Designing a nanobody against a clostridial SpoVG family protein

An arginine stands out from a strand of this SpoVG family protein from Clostridia, offering a positive charge between a helix and a loop. Our binder is a nanobody, whose recognition loops are called CDR1, CDR2 and CDR3. All structures and outcomes here are computed, and no binding was measured.

Target sequence: MRVTKVDVTIPSSGYYLGYVSLVLDNAYTLNGVRITRRADGGLQVLYPHLAEREGKRRQIFAFKPMNPIAHKRIEQAVLSAYKEELRKAGSTSGF

Starting nanobody: QVQLQESGGGLVQAGGSLRLSCAASGSTSTILIVDWDRQAPGKQRELVATILVNGGTNYADSVKGRFTISRDNAKNTVYLQMNSLKPEDTAVYYCNANDFDSSGDWVPYWGQGTQVTVSS

Numbering runs sequentially along each chain, without an antibody scheme. At the start, the binder's Asp35 and Asp37 form salt bridges with that arginine, the target's Arg37, while all three CDRs touch the target helix carrying Lys83 and Leu86. Every swap is in the binder, and each mutant is built from and compared with the best design so far.

What happens with Asn58→Phe/Asn98→Glu/Asp99→Phe/Phe100→Leu? Asn58 in CDR2 grazes the target's Gly14 and Tyr15. In CDR3, Asn98 hydrogen-bonds to the target's Gly41 backbone, Asp99 pairs with its Lys83, and Phe100 rests on its helix.

Prediction: binding is greatly reduced, and no reliable pose emerges. Disturbing three adjacent contact residues may be too much, though no single swap can be blamed.

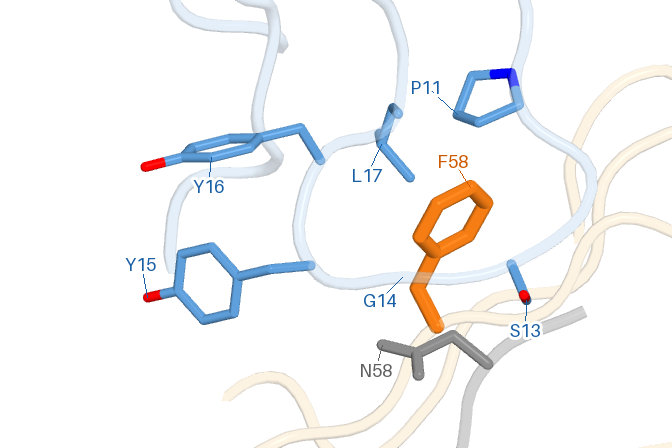
Asn58→Phe near the target's Gly14, Tyr15 and Tyr16, with the old side chain gray, the new one orange and target residues blue. The close-ups each come from a single predicted structure, whose polar contacts are dashed; some don't hold up in repeat predictions, and the text doesn't count them.

How does Asp35→Glu/Gly56→Ala/Asp99→Arg/Asp105→Tyr fare? The aspartates, one in CDR1 and two in CDR3, pair with the target's Arg37, Lys83 and Lys72 respectively. Gly56 in CDR2 brushes its Ser12.

Prediction: the mutant binds far more weakly, with no settled placement. Two acids are gone and an arginine replaces a lysine's partner, so poorer charge matching is a plausible cause.

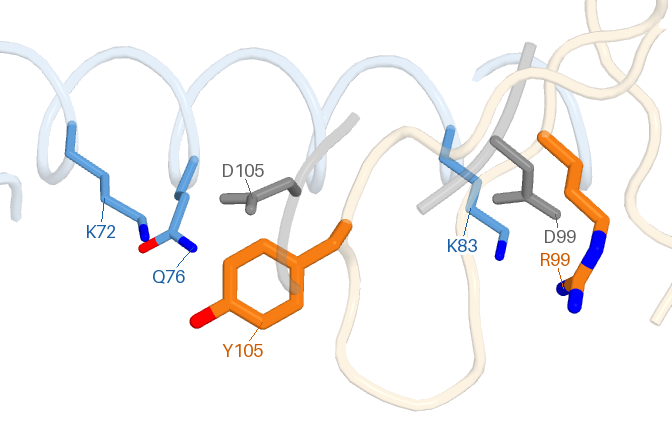
Asp105→Tyr and Asp99→Arg laid onto the earlier pose, with the target's Lys72, Gln76 and Lys83.

What about Thr30→Val/Leu32→Tyr/Asn98→Asp? In CDR1, Thr30 has no lasting contact and Leu32 lies against the target's Lys83, Leu86 and Arg87. Asn98 holds the target's Gly41 backbone.

Prediction: binding is sharply reduced and the pose is uncertain. Extra bulk at the helix or a lost hydrogen bond could be responsible.

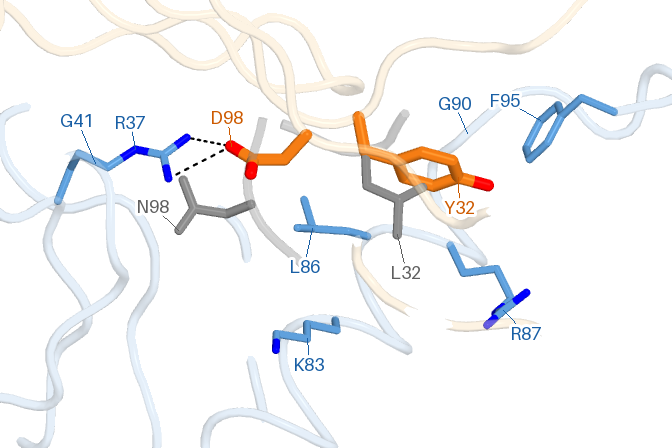
Leu32→Tyr and Asn98→Asp with the target's Arg37, Gly41, Leu86 and Arg87.

Where does Leu32→Tyr/Gly56→Val/Asn96→Asp lead? Leu32 sits on the target's helix, Gly56 skims its Ser12, and Asn96 in CDR3 only just reaches its Arg37 and Gly41.

Prediction: binding is much weaker, without a dependable pose. An added acid near an arginine looks attractive, but any benefit is hidden in this combination.

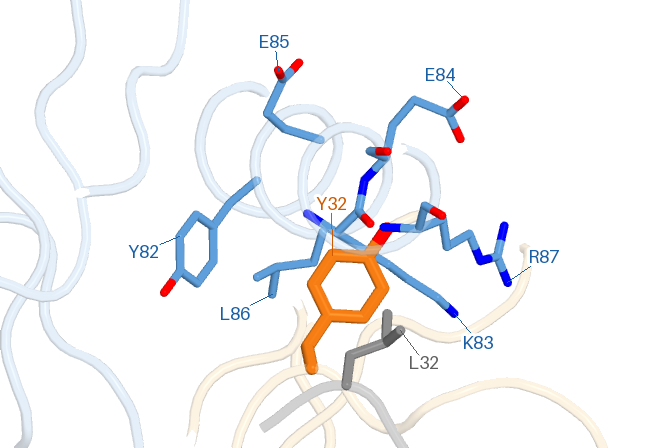
Leu32→Tyr laid onto the earlier pose, with the target's Lys83, Leu86 and Arg87.

What does Asn98→Asp do alone? Besides its hydrogen bond to the target's Gly41, Asn98 nestles against the target's Gly42 and Leu43.

Prediction: binding is greatly reduced, and the model cannot place the binder confidently. Aspartate has asparagine's shape but lacks its hydrogen-bond donor, which this starting arrangement may need.

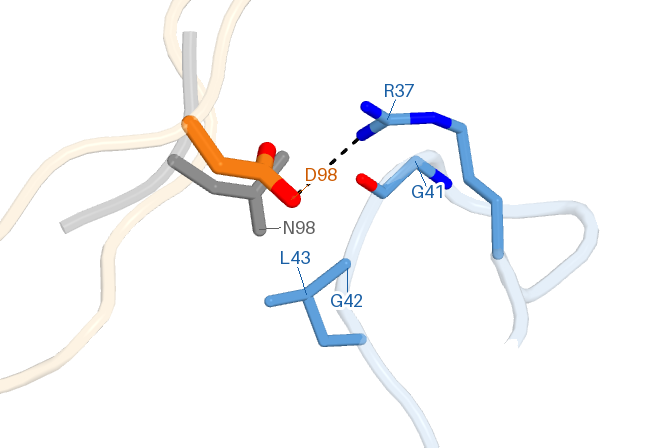
Asn98→Asp with the target's Arg37, Gly41, Gly42 and Leu43.

And Gly56→Leu? This CDR2 glycine makes only glancing contact with the target's Ser12.

Prediction: binding is reduced, with no trustworthy pose. Glycine permits close approaches and unusual backbone bends, either of which leucine might obstruct. The starting design remains the best so far.

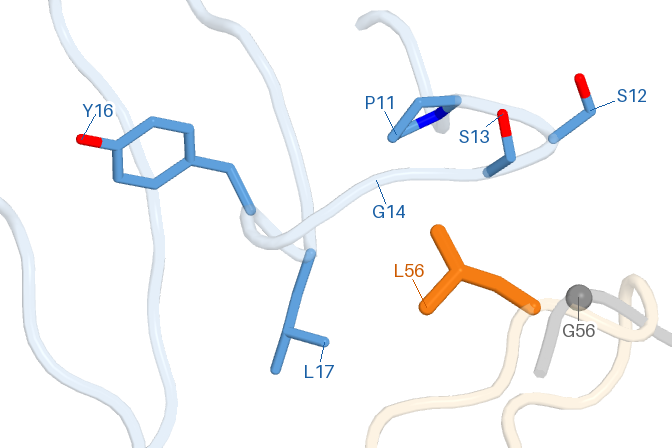
Gly56→Leu beside the target's Pro11, Ser12 and Ser13.

What comes of Leu32→Tyr/Asn98→Asp/Pro108→Arg? Leu32 contacts the target's helix, Asn98 bonds to its Gly41, and Pro108 in CDR3 lies against its Gly41 and Gly42.

Prediction: binding is greatly improved, and all three swaps are carried forward. The binder shifts. Asp98 now forms a salt bridge with the target's Arg37, and Tyr32 rests on its Leu86 and Arg87. In CDR2, Leu52 gains the target's Pro11 and Leu17, and Asn54 hydrogen-bonds to its Ile10 backbone. The salt bridges of the binder's Asp37 and Asp99 disappear, as does Phe100's contact with the target's Leu79.

Arg108 touches the target's Gly41 but lies near the like charge of its Arg37, so its own contacts do not explain the gain. Perhaps removing proline lets CDR3 settle differently, making Asp98 useful where it was harmful alone. The credit belongs to the combination.

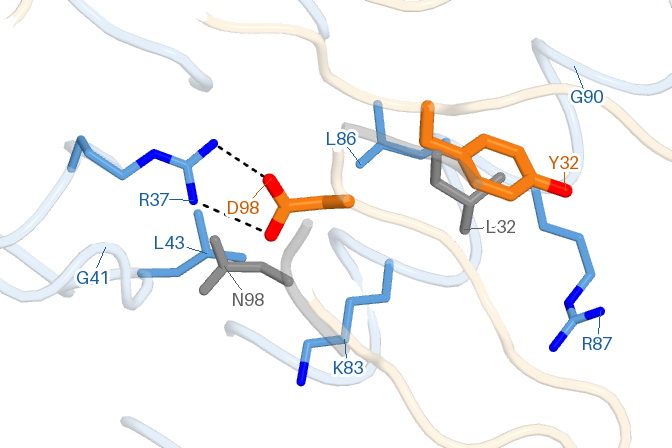
Leu32→Tyr and Asn98→Asp with the target's Arg37, Gly41, Leu86 and Arg87.

What follows from Gly104→Leu? In the new pose, this CDR3 glycine scarcely reaches the target's Arg87.

Prediction: the mutant binds far more weakly and has no reliable pose. So light a contact explains little, but the loop may need glycine to keep its shape.

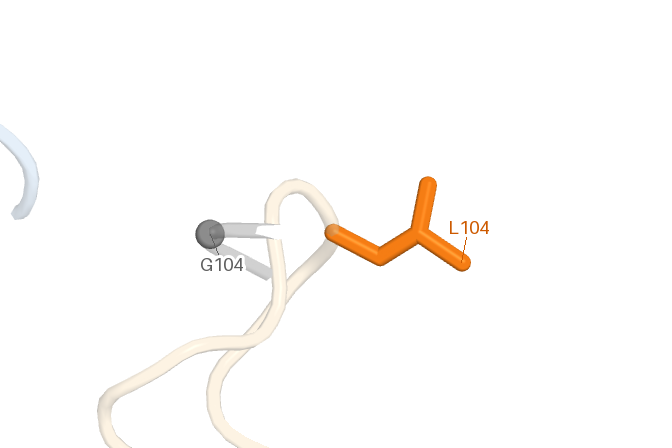
Gly104→Leu laid onto the earlier pose, with no target residue close enough to draw.

How about Tyr32→Gln/Thr50→Leu/Asn54→Tyr/Gly56→Ala? Tyr32 leans on the target's Leu86 and Arg87. In CDR2, Thr50 meets its Leu17, Asn54 hydrogen-bonds to the backbone of its Ile10 and Pro11, and Gly56 brushes its Pro11 and Ser12.

Prediction: binding is heavily reduced, leaving the placement uncertain. Three larger side chains may crowd CDR2, and tyrosine is unlikely to reproduce asparagine's short-range bonds.

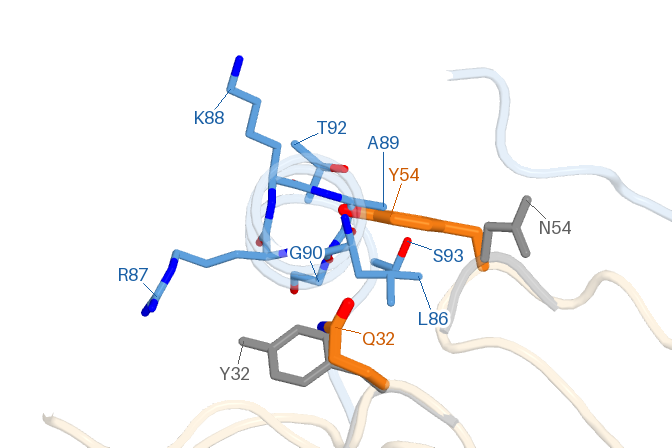
Asn54→Tyr and Tyr32→Gln laid onto the earlier pose, with the target's Leu86, Arg87 and Ala89.

What is the effect of Asp98→Glu/Asp99→Phe/Trp106→Phe, all in CDR3? Asp98 pairs with the target's Arg37, Asp99 now has no steady partner, and Trp106 spans the target's Leu43, Lys83 and Leu86.

Prediction: binding is greatly reduced. Glu98 keeps the salt bridge, Phe99 finds no steady partner, and Arg108 gains a hydrogen bond to the target's Gly41 backbone. Phe106, however, no longer reaches the target's Leu43. Tryptophan's larger ring may be needed to bridge strand and helix, although that swap is not isolated.

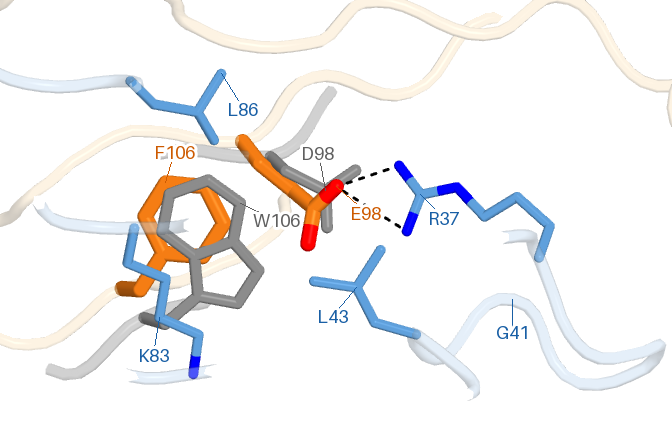
Trp106→Phe and Asp98→Glu with the target's Arg37, Leu43, Lys83 and Leu86.

How does Leu52→Ile/Asn54→Gly/Asp98→Leu/Phe100→Leu turn out? Leu52 fits against the target's Ile10, Pro11 and Leu17, and Asn54 bonds to the backbone there. Asp98 pairs with the target's Arg37, while Phe100 covers its Lys83 and Arg87.

Prediction: binding is far weaker, and no clear pose remains. Removing both a hydrogen-bonding side chain and a salt-bridging acid is a likely explanation.

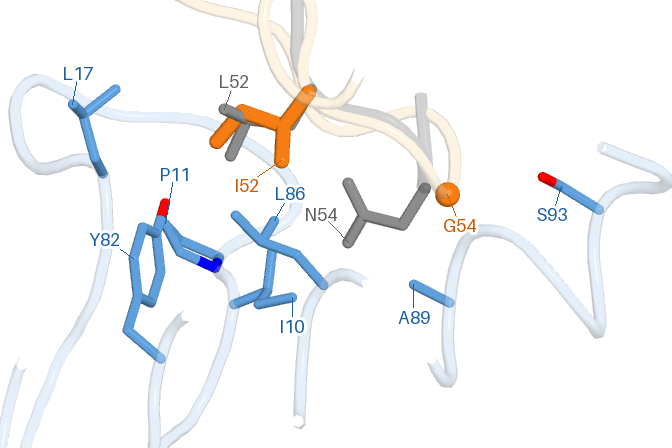
Leu52→Ile and Asn54→Gly with the target's Ile10, Pro11 and Leu17.

What happens with Ser29→Thr/Asp35→Pro/Thr57→Val/Phe100→Leu? Ser29 in CDR1 has no regular contact, and Asp35 pairs with the target's Arg37. Thr57 in CDR2 shares a backbone-to-backbone hydrogen bond with its Ser12, and Phe100 lies on its helix.

Prediction: binding is sharply reduced, with the pose in doubt. Proline removes an acid and could distort the binder's backbone, making it one suspect among the four.

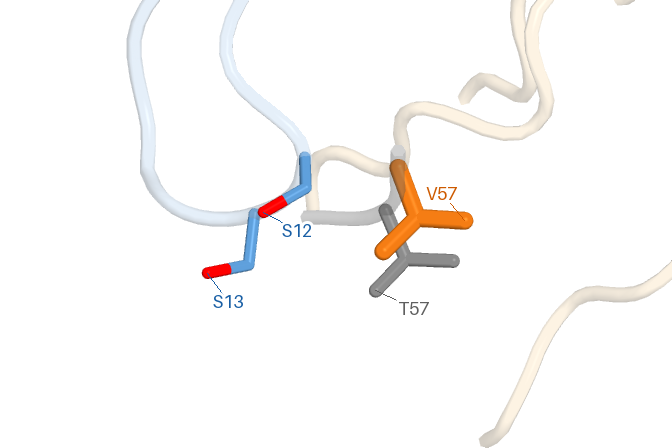
Thr57→Val beside the target's Ser12 and Ser13.

What does Asn58→Val do? This CDR2 asparagine lightly touches the target's Gly14, Tyr16 and Leu17.

Prediction: the mutant binds more tightly and becomes the best design so far. Val58 settles against the target's Tyr15. A compact nonpolar side chain probably suits that aromatic neighbour better than a polar amide does.

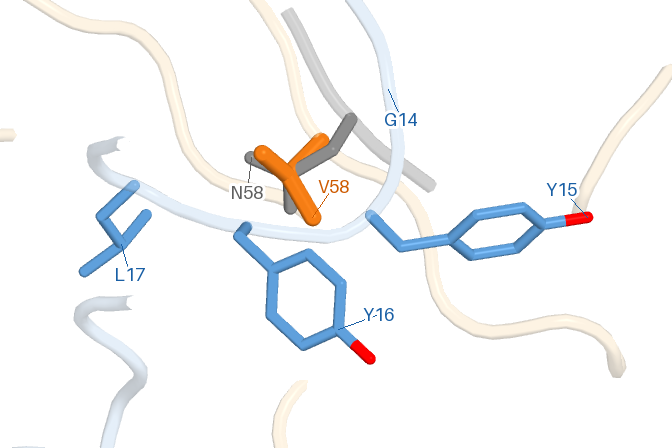
Asn58→Val with the target's Gly14, Tyr15, Tyr16 and Leu17.

And Gly56→Val, two positions away? The glycine just grazes the target's Pro11 and Ser12.

Prediction: binding is greatly reduced. Val56 does press against both residues, but Thr57 loses its backbone bond to the target's Ser12, Leu52 leaves its Pro11, and framework Asn73 leaves its Phe95. The side chain seems to wedge the loops apart, consistent with the predicted losses in every mutant that replaces this glycine.

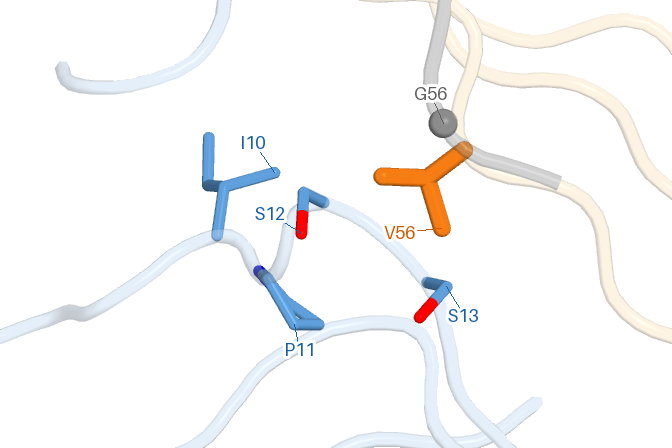
Gly56→Val with the target's Ile10, Pro11, Ser12 and Ser13.

Where does Ile33→Thr/Thr57→Trp/Tyr59→Phe/Arg108→Thr lead? Ile33 in CDR1 contacts the target's Leu86, Thr57 bonds to its Ser12, and Tyr59 in CDR2 skims its Gly14. Arg108 rests on the target's Gly41, near its Arg37.

Prediction: binding is much weaker, with no dependable placement. Any relief of charge repulsion may be outweighed by a more polar residue at the helix or a bulky ring at the loop.

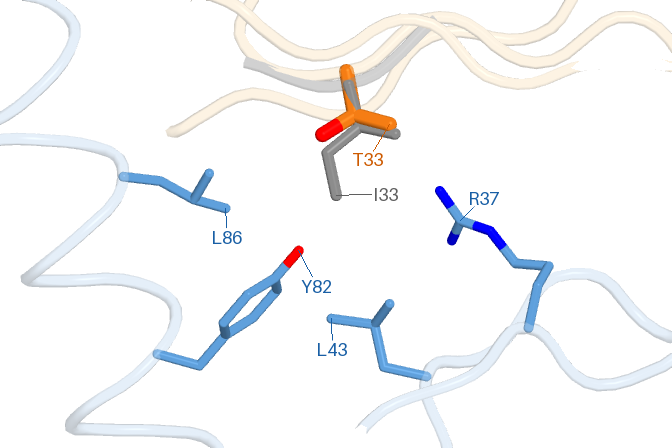
Ile33→Thr laid onto the earlier pose, with the target's Leu43, Tyr82 and Leu86.

What comes of Thr30→Val/Tyr32→Leu/Leu52→Ile/Asp105→Asn? Thr30 now touches the target's Phe95, Tyr32 its Leu86 and Arg87, and Leu52 its Ile10, Pro11 and Leu17. Asp105 has no steady partner.

Prediction: binding is improved, and all four swaps are kept. Leu32 covers the same residues as tyrosine, so the ring appears dispensable. Ile52 retains the target's Ile10 and Leu17, Val30 grazes its Ser93, and Asn105 stays unpaired. Val53 loses the target's Gly90, and Asn73 its Phe95. These contacts do not explain the gain.

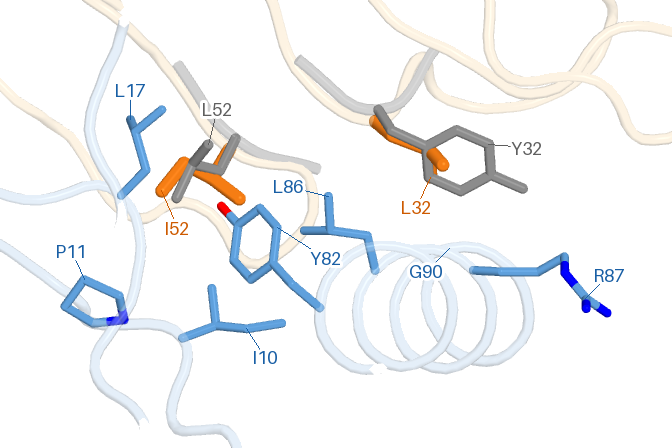
Leu52→Ile and Tyr32→Leu with the target's Ile10, Leu17, Leu86 and Arg87.

How does Asp35→Lys/Val58→Ile/Tyr59→Thr fare? Asp35 pairs with the target's Arg37, Val58 sits against its Tyr15, and Tyr59 brushes its Gly14.

Prediction: binding is greatly reduced, and no reliable pose is found. Putting a positive charge where an acid met the arginine is the likeliest cause, though the other swaps may contribute.

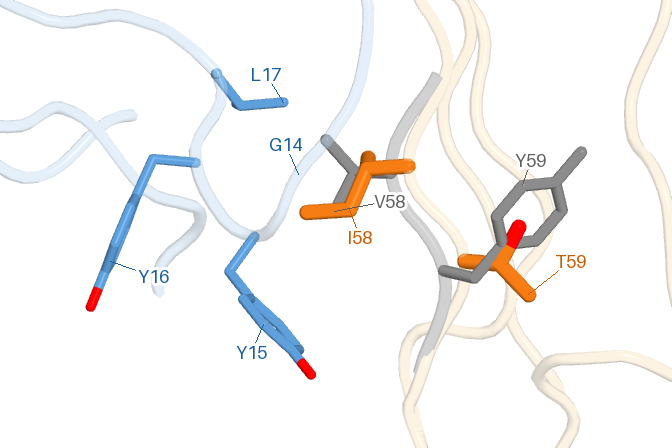
Val58→Ile and Tyr59→Thr laid onto the earlier pose, with the target's Gly14, Tyr15 and Tyr16.

The best design overall differs from the start by Thr30→Val/Leu52→Ile/Asn58→Val/Asn98→Asp/Asp105→Asn/Pro108→Arg, with Leu32 restored. It is predicted to bind far more tightly, and its interface is modelled with confidence.

Final nanobody: QVQLQESGGGLVQAGGSLRLSCAASGSTSVILIVDWDRQAPGKQRELVATIIVNGGTVYADSVKGRFTISRDNAKNTVYLQMNSLKPEDTAVYYCNADDFDSSGNWVRYWGQGTQVTVSS

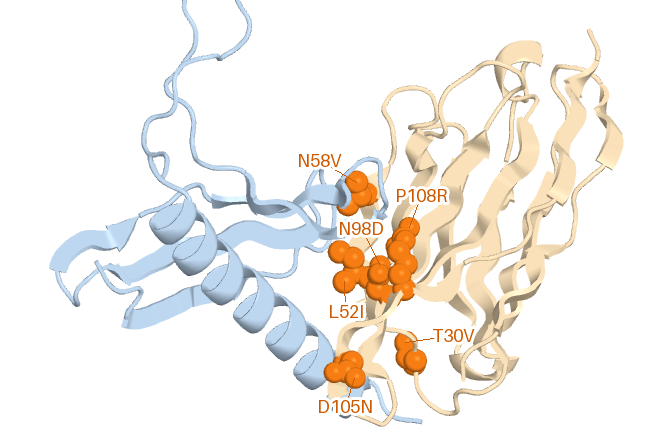
The final complex, with the target pale blue, the binder pale orange and side chains that differ from the start as orange spheres.

What does this target want? The predictions favor acids at binder positions 35 and 98 around the target's Arg37, with Asp98 helpful only in the shifted pose that arrives together with Arg108. Along the target's helix, they favor nonpolar Leu32, Ile33 and Val53 against its Leu86, aromatic Phe100 over its Lys83 and Arg87, and the broad ring of Trp106 reaching its Leu43. In CDR2, they favor Thr50 and Ile52 against the target's Leu17, Asn54 and Thr57 bonding to the backbone of its Ile10 to Ser12 stretch, and compact Val58 against its Tyr15.

They argue most directly against bulk at the binder's Gly56 and Gly104. Removing the acids that face the target's Arg37, replacing Asn54 or shrinking Trp106 also looks unfavorable, though that evidence comes only from combined swaps.